The target was DNA-directed RNA polymerase subunit alpha from Planctomycetota, possibly a single domain of it.

Target sequence: MARTRIPLDQQWVAEQKKTRMLASAVAELELDVRTVNGLEEAGVLYVSELIELTRAELDRIPNFGSKSVERIIQVLGEHGLALRSSWSSPAR

Starting nanobody, numbered sequentially along the chain: QVQLVESGGGLVQAGDSLRLSCAASGRFFDVWPYGWFRQALGKEREFVAVISSDGDETYYTDSVKGRFTISRDNAKNTVYLQMNSLKPEDTAVYYCARLMSRSLRGRDDPSSYSYWGQGTQVTVSS

Backbone model:
């Protein structure tokens, strides 16, 4: 019985792209300078760290408006990534 | 910018106690887990202990379990390592580090930590 196969080179390329994005600095995202500076000042340097935060935690960054947070969500989504939806004690 | 600064190291006798402190600057101290690593002369950096962001979970390497206690004070942005019953084998530079994973994944792997202090020397003489 022949198996239906997803081309391995396409799947491998997609996984390599996601891995490189997670290792990328937040400065490499298509965000305005103010948004990048706010993330870096808050100690969020890598995309892998950014996706560990919830929206509520991003809202704690000074001078972040809803448009900055929405842009972050949009840019992450373009790479198949998302903010953390919840965490048991992020506000502590 | 986040900086980690360790303090409290020194020269002590076997059986003595020391308390290390790690002061963190910047935002989101309460979000991230923190760990302690140590590096003895001629050896690789090894995991000692880690504490979750809320302080409810801790893990220790076997050689220090029952003697060392990691704790944190989120109001002071500080992580502590209480070291009791010190042995000459505990002699090392001790490093504080911030873990990238809130679920403690990779806690024993130095490459899973995004920020490191400069270290504090602990020397235990017999």
């Amino acid at each position: 019985m022949a198996r239906t196969r997803i081309p391995l080179d396409q799947q491998w390329v997609a996984e390599q792209k996601k891995t490189r994005m997670l290792a990328s600095a937040v400065a490499e995202l298509e965000l305005d300078v103010r948004t990048v500076n706010g993330l870096e000042e808050a100690g969020v340097l890598y995309v892998s760290e950014l996706i560990e935060l919830t929206r509520a935690e991003l809202d704690r960054i000074p001078n972040f408006g809803s448009k900055s947070v929405e842009r972050i969500i949009q840019v992450l989504g373009e790479h198949g990534l998302a903010l953390r939806s919840s965490w048991s004690s992020p506000a502590r | 910018q986040v900086q980690l600064v360790e303090s409290g190291g020194g020269l002590v006798q076997a059986g003595d106690s020391l308390r290390l402190s790690c002061a963190a600057s910047g935002r989101f101290f309460d979000v991230w887990p923190y760990g302690w690593f140590r590096q003895a002369l001629g050896k690789e950096r090894e995991f000692v202990a880690v504490i979750s962001s809320d302080g409810d979970e801790t893990y220790y390497t076997d050689s220090v379990k029952g003697r060392f206690t990691i704790s944190r004070d989120n109001a002071k942005n500080t992580v502590y390592l209480q070291m009791n019953s010190l042995k000459p084998e505990d002699t090392a530079v001790y490093y504080c580090a911030r873990l990238m994973s809130r679920s403690l994944r990779g806690r024993d792997d130095p490459s899973s930590y995004s920020y490191w202090g400069q270290g504090t020397q602990v020397t235990v003489s017999s």

All structures and outcomes here were predicted by computer, and none was measured.

The first variant made the change R27T in the binder's CDR1, where Arg27 rested against the target's Ala42 and Pro62. Versus the starting design, it was predicted to bind better and became the template for further changes. Thr27 kept the Ala42 contact but not Pro62, while neighboring Phe28 reached the target's Leu53. The arginine had formed no salt bridge, so a compact residue may have cost little and let the loop settle.

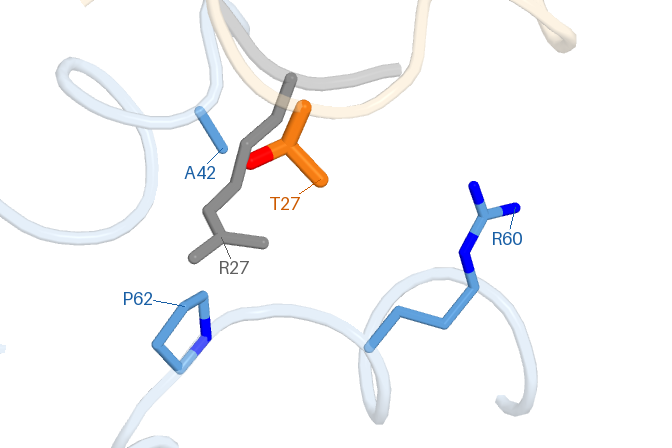
R27T near the target's Ala42, Arg60 and Pro62, with the old side chain gray, the new one orange and target residues blue. Dashes in these pictures mark polar contacts in a single prediction; a bond that most other predictions lack is treated as absent in the text.

V31N changed a CDR1 valine that lay against the target's Glu57. In modelled binding, it fell far below the template and was dropped. No reliable pose emerged, so its contacts could not be read. Valine may supply a small nonpolar surface for the glutamate's carbon chain that a polar amide cannot replace.

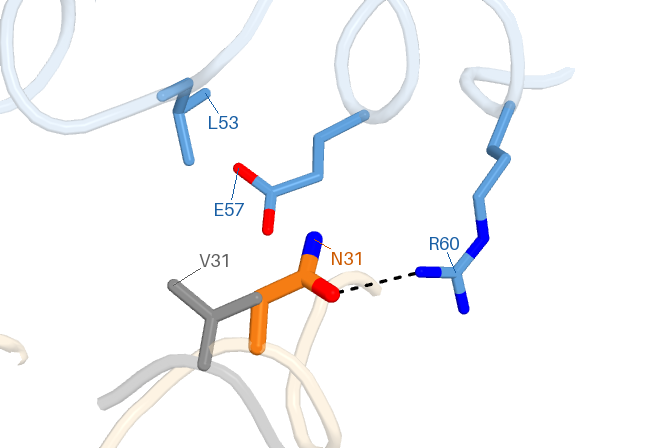
V31N with the target's Leu53, Glu57 and Arg60.

G26Y replaced a CDR1 glycine that had no stable contact with the target. Placed in the template, it shifted predicted binding unfavorably and was not kept. Tyr26 met the target's Ala42 and Gly43, but the backbone hydrogen bond between the binder's Gln1 and the target's Glu41 disappeared. The ring may have gained its contacts by displacing the binder's N-terminus.

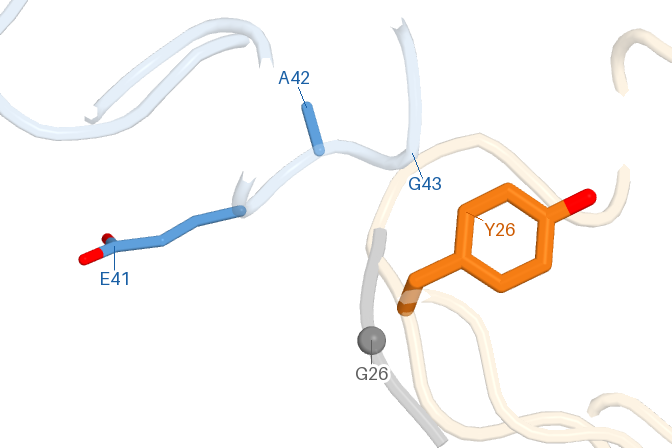
G26Y with the target's Glu41, Ala42 and Gly43.

In CDR3, Y115P replaced a tyrosine that leaned on the target's Gly43 and Leu45. This variant was predicted to bind far worse than the template and was discarded. Pro115 made no lasting contact, and hydrogen bonds were lost from the binder's Gln1, Arg98 and Ser114 to the target's Glu41, Gly43 and Glu49, respectively. Proline restricts the backbone and lacks an amide hydrogen, so it probably disturbed the surrounding structure as well.

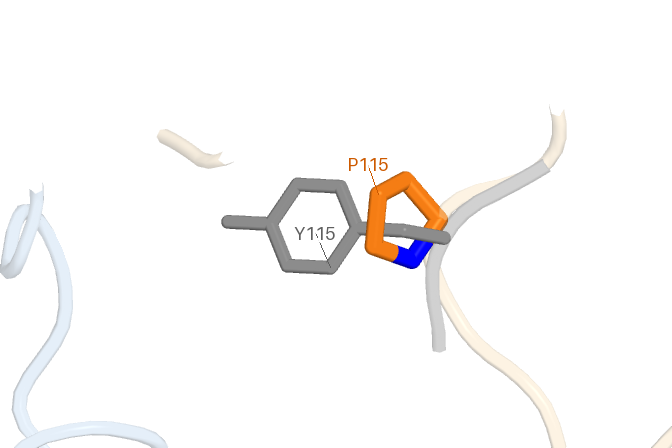
Y115P, with the old binder superimposed on the new pose and no target residue near enough to draw.

R102P changed another CDR3 residue. Arg102 lay along the target's Glu52, hydrogen-bonded to its backbone and formed a salt bridge with Glu57, although it also sat near the like-charged Arg84. The variant greatly underperformed the template in the prediction and was set aside. It could not be placed on the target with confidence. Proline cannot reproduce arginine's reach or charge, and it may also have bent the loop.

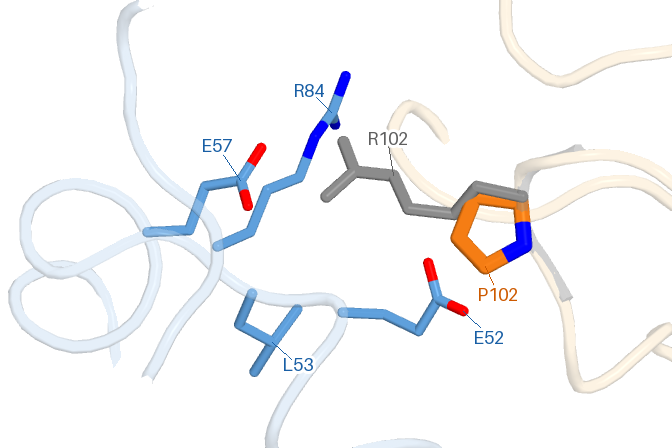
R102P superimposed on the earlier design's pose, with the target's Glu52, Leu53, Glu57 and Arg84.

Y115N put a small amide in place of the tyrosine contacting the target's Gly43 and Leu45. It moved computed binding in an unfavorable direction, and the template stood. Asn115 only grazed Gly43, and the binder's Met100 lost contact with the target's Tyr46. A short polar side chain was probably a poor partner for the hydrophobic Leu45.

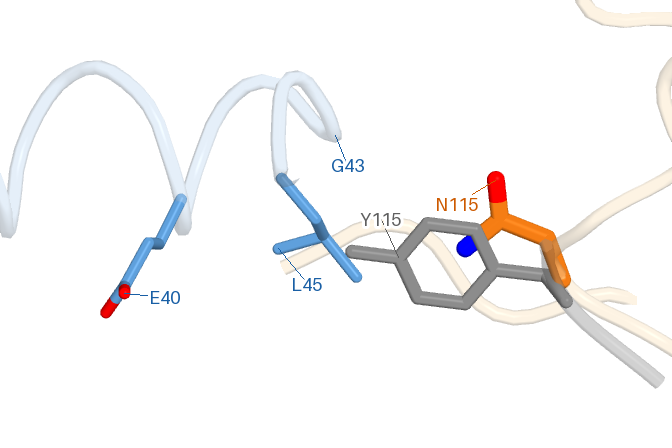
Y115N with the target's Glu40, Gly43 and Leu45.

D56G removed a CDR2 side chain that did not consistently touch the target. The variant was expected to bind about as well as the template and was not adopted. Gly56 made no stable contact either, suggesting that this position contributed little to the interface.

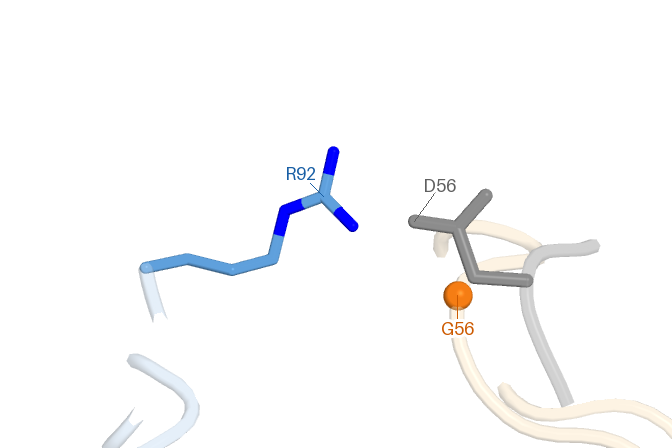
D56G with the target's Arg92.

Y115T tried a small, branched residue where tyrosine met the target's Gly43 and Leu45. Its predicted binding fell short of the template's, so the tyrosine stayed. Thr115 had no persistent contact, and a new backbone hydrogen bond from the binder's Thr27 to the target's Arg60 evidently did not compensate. Threonine may have been too short and polar to cover Leu45.

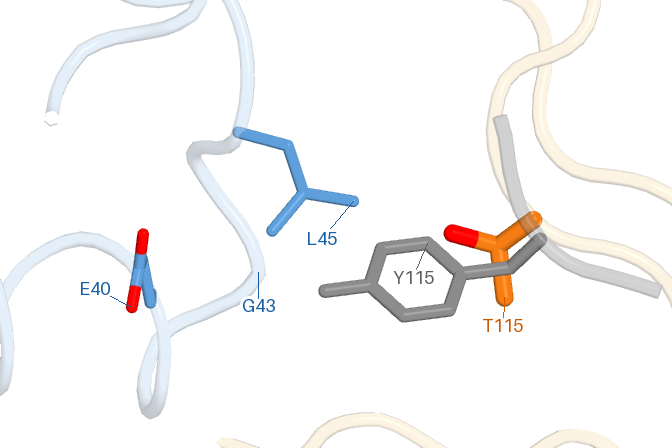
Y115T with the target's Glu40, Gly43 and Leu45.

Next door, S114Y replaced a serine that touched the target's Tyr46 and hydrogen-bonded to Glu49. The change weakened modelled binding and was not carried forward. Tyr114 contacted both residues and hydrogen-bonded to the target's Ser48, while the binder's Tyr115 took up a bond to Glu49. However, the binder's Met100 came away from Tyr46 and Glu49, and its Val31 from Glu57. The larger ring apparently gained contacts at the expense of the existing fit.

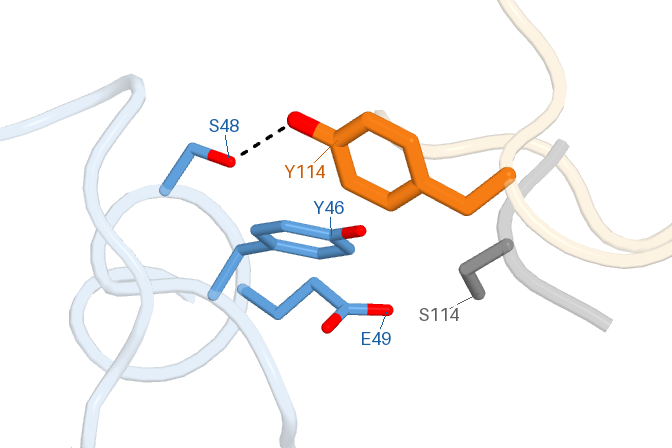
S114Y with the target's Tyr46, Ser48 and Glu49.

F28L changed a CDR1 phenylalanine nestled among the target's Ala42, Val44, Leu53, Glu57, Arg60 and Ile61. Versus the template, it was predicted to bind better, and it became the new template, retaining R27T. Leu28 had a narrower footprint, on Arg60 and Ile61, while the binder's Thr27 touched the target's Pro62. The contacts alone did not explain the gain, though a smaller, flexible hydrophobic side chain may have fitted with less strain.

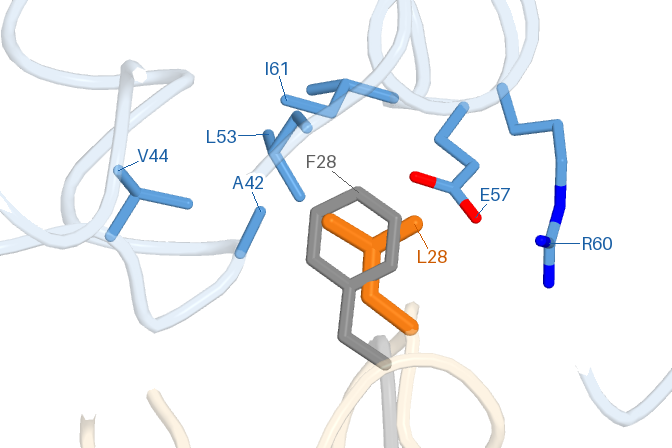
F28L with the target's Ala42, Val44, Leu53, Glu57, Arg60 and Ile61.

Y115I exchanged the tyrosine on the target's Gly43 and Leu45 for a branched hydrocarbon. It outperformed the template in computed binding and took its place, joining R27T and F28L. Ile115 packed against Leu45 alone, and the binder's Thr27 regained the target's Ala42. Isoleucine probably offered the nonpolar reach that asparagine and threonine lacked, without proline's backbone constraint, although those had been tried before F28L was present.

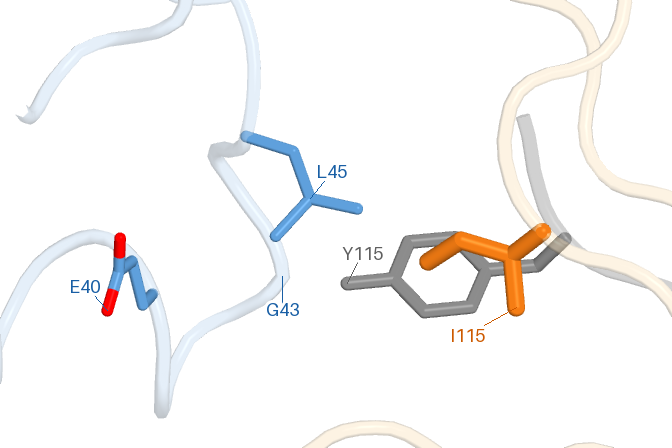
Y115I with the target's Glu40, Gly43 and Leu45.

L28Y placed an aromatic ring where leucine now touched the target's Leu53, Arg60 and Ile61. It shifted predicted binding sharply for the worse and was dropped. Tyr28 recovered phenylalanine's broad footprint and hydrogen-bonded to the backbone of the target's Glu57. Yet the binder's Thr27, Val31 and Trp32 lost their respective contacts with Ala42, Glu57 and Leu53. The ring and its hydroxyl may have wedged the rest of CDR1 away.

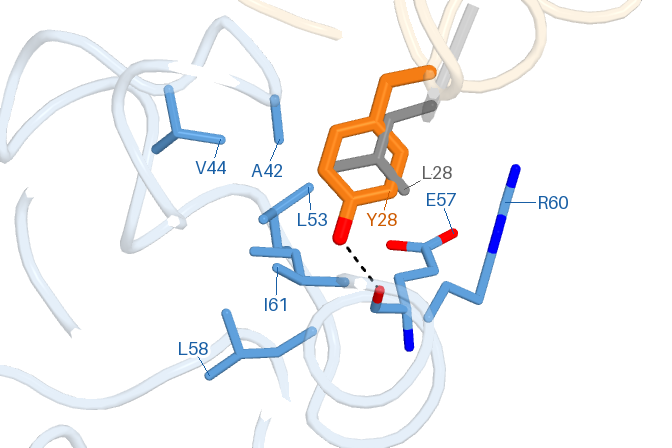
L28Y with the target's Ala42, Val44, Leu53, Glu57, Leu58, Arg60 and Ile61.

L28R introduced a positive charge at the same leucine, beside the target's Leu53, Arg60 and Ile61. This variant was modelled as binding far worse than the template, so leucine remained. Its position on the target was too uncertain to interpret. A long, charged side chain would plausibly be ill-suited to a largely hydrophobic pocket bordered by Arg60.

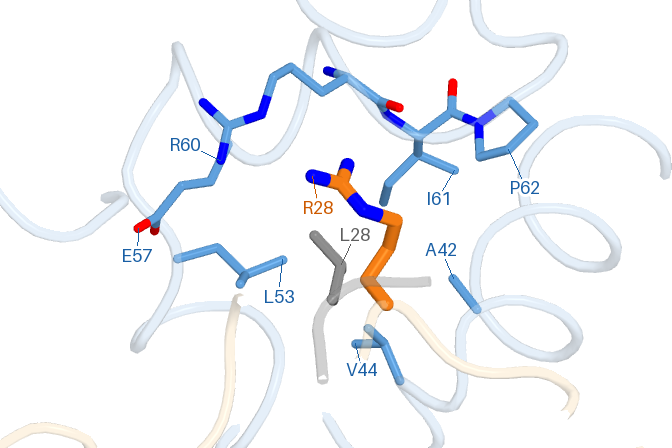
L28R with the target's Ala42, Val44, Leu53, Glu57, Arg60, Ile61 and Pro62.

S103E changed a CDR3 serine with no regular target contact. It roughly matched the template in predicted binding and was not retained. Glu103 formed a salt bridge with the target's Arg84 but also approached the like-charged Glu52. The binder's Val31 and Arg102 added contacts with Leu53 and Arg84, respectively. Attraction and repulsion may have largely cancelled.

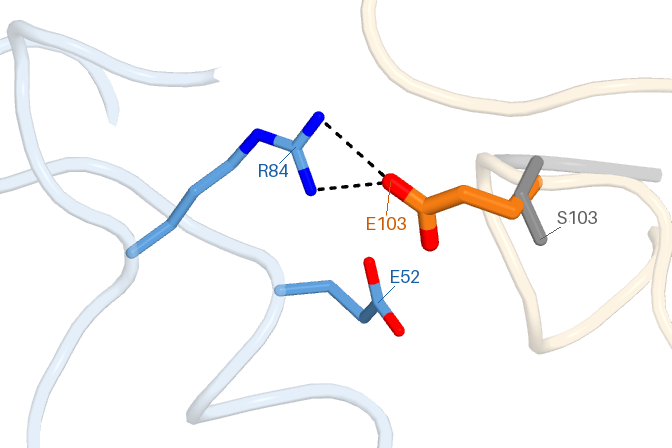
S103E with the target's Glu52 and Arg84.

R102H replaced the arginine that engaged the target's Glu52 and paired with Glu57 near Arg84. Placed in the template, it lowered expected binding and was set aside. His102 still touched and hydrogen-bonded to Glu52, and it also packed against and bonded to Arg84. The binder's Ser101 gained a hydrogen bond to Glu52, but the Glu57 salt bridge was gone. A shorter, mostly neutral ring probably could not make up for that charge pair.

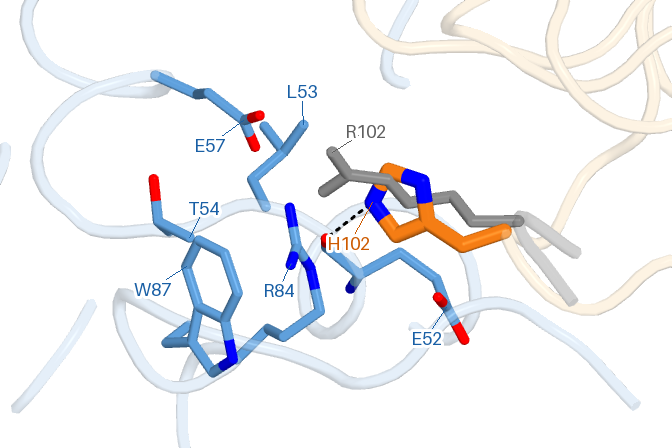
R102H with the target's Glu52, Leu53, Thr54, Glu57, Arg84 and Trp87.

S101R changed a CDR3 serine that only brushed the target's Glu52. The variant was predicted to bind about equally well, and the template was kept. Arg101 likewise skimmed Glu52 without forming a salt bridge. The binder's Arg102 gained contact with the target's Arg84, while Thr27 lost Ala42. Merely placing a positive charge near a glutamate seemed insufficient.

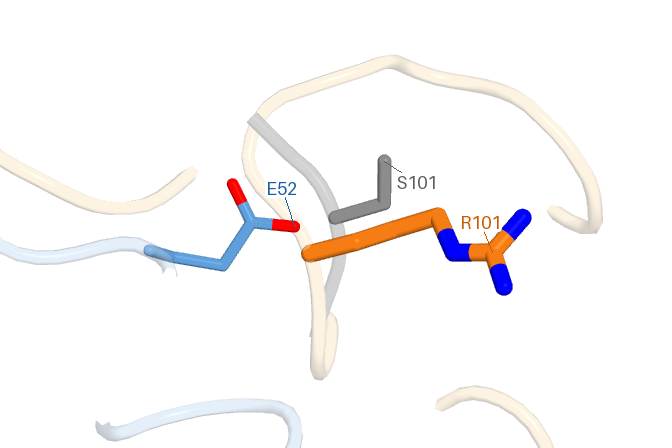
S101R with the target's Glu52.

S53D added a negative charge at a CDR2 serine that had no stable target contact. It left computed binding about where it was and was not adopted. Asp53 found no partner either, again suggesting a minor role for this loop.

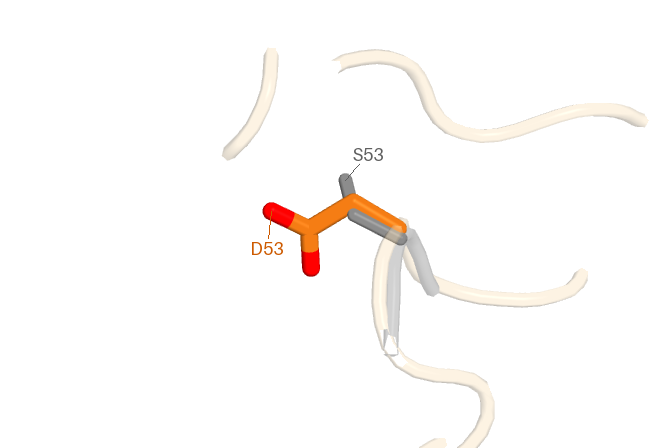
S53D, with no target residue near enough to draw.

The best design overall combined R27T, F28L and Y115I. It had a confidently modelled interface and was predicted to bind far better than the starting nanobody.

Final sequence: QVQLVESGGGLVQAGDSLRLSCAASGTLFDVWPYGWFRQALGKEREFVAVISSDGDETYYTDSVKGRFTISRDNAKNTVYLQMNSLKPEDTAVYYCARLMSRSLRGRDDPSSYSIWGQGTQVTVSS

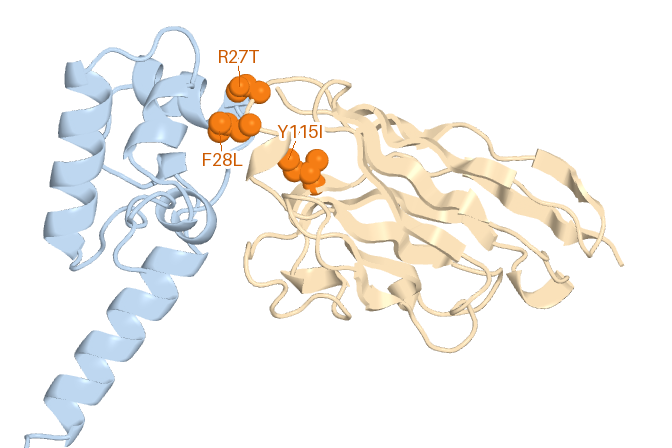
The final complex, with the target pale blue, the binder pale orange and the side chains that differ from the start as orange spheres.

For this target, the predictions favored an interface carried by CDR1 and CDR3, with modestly sized hydrophobic residues at its nonpolar patches. These were leucine at binder position 28, against the target's Leu53, Arg60 and Ile61, and isoleucine at 115, against Leu45. They also favored a compact threonine at 27 beside Ala42, valine at 31 against Glu57, a small serine at 114 bonded to Glu49, and arginine at 102 to pair with Glu57.

Other binder residues contributed contacts but were never varied. Asp30 paired with the target's Arg60 and Arg98 with Glu49, Trp32 covered Glu49, Glu52 and Leu53, Met100 lay on Tyr46 and Glu49, and Gln1 bonded to the backbone of Glu41.

The predictions argued against tyrosine at binder positions 26, 28 and 114, arginine at 28, short polar residues in place of the hydrophobic ones at 31 and 115, histidine at 102, and proline at 102 or 115. The charge changes tried at 53, 56, 101 and 103 made little difference. Overall, the models favored side chains that fitted their own site while leaving their neighbors' contacts intact.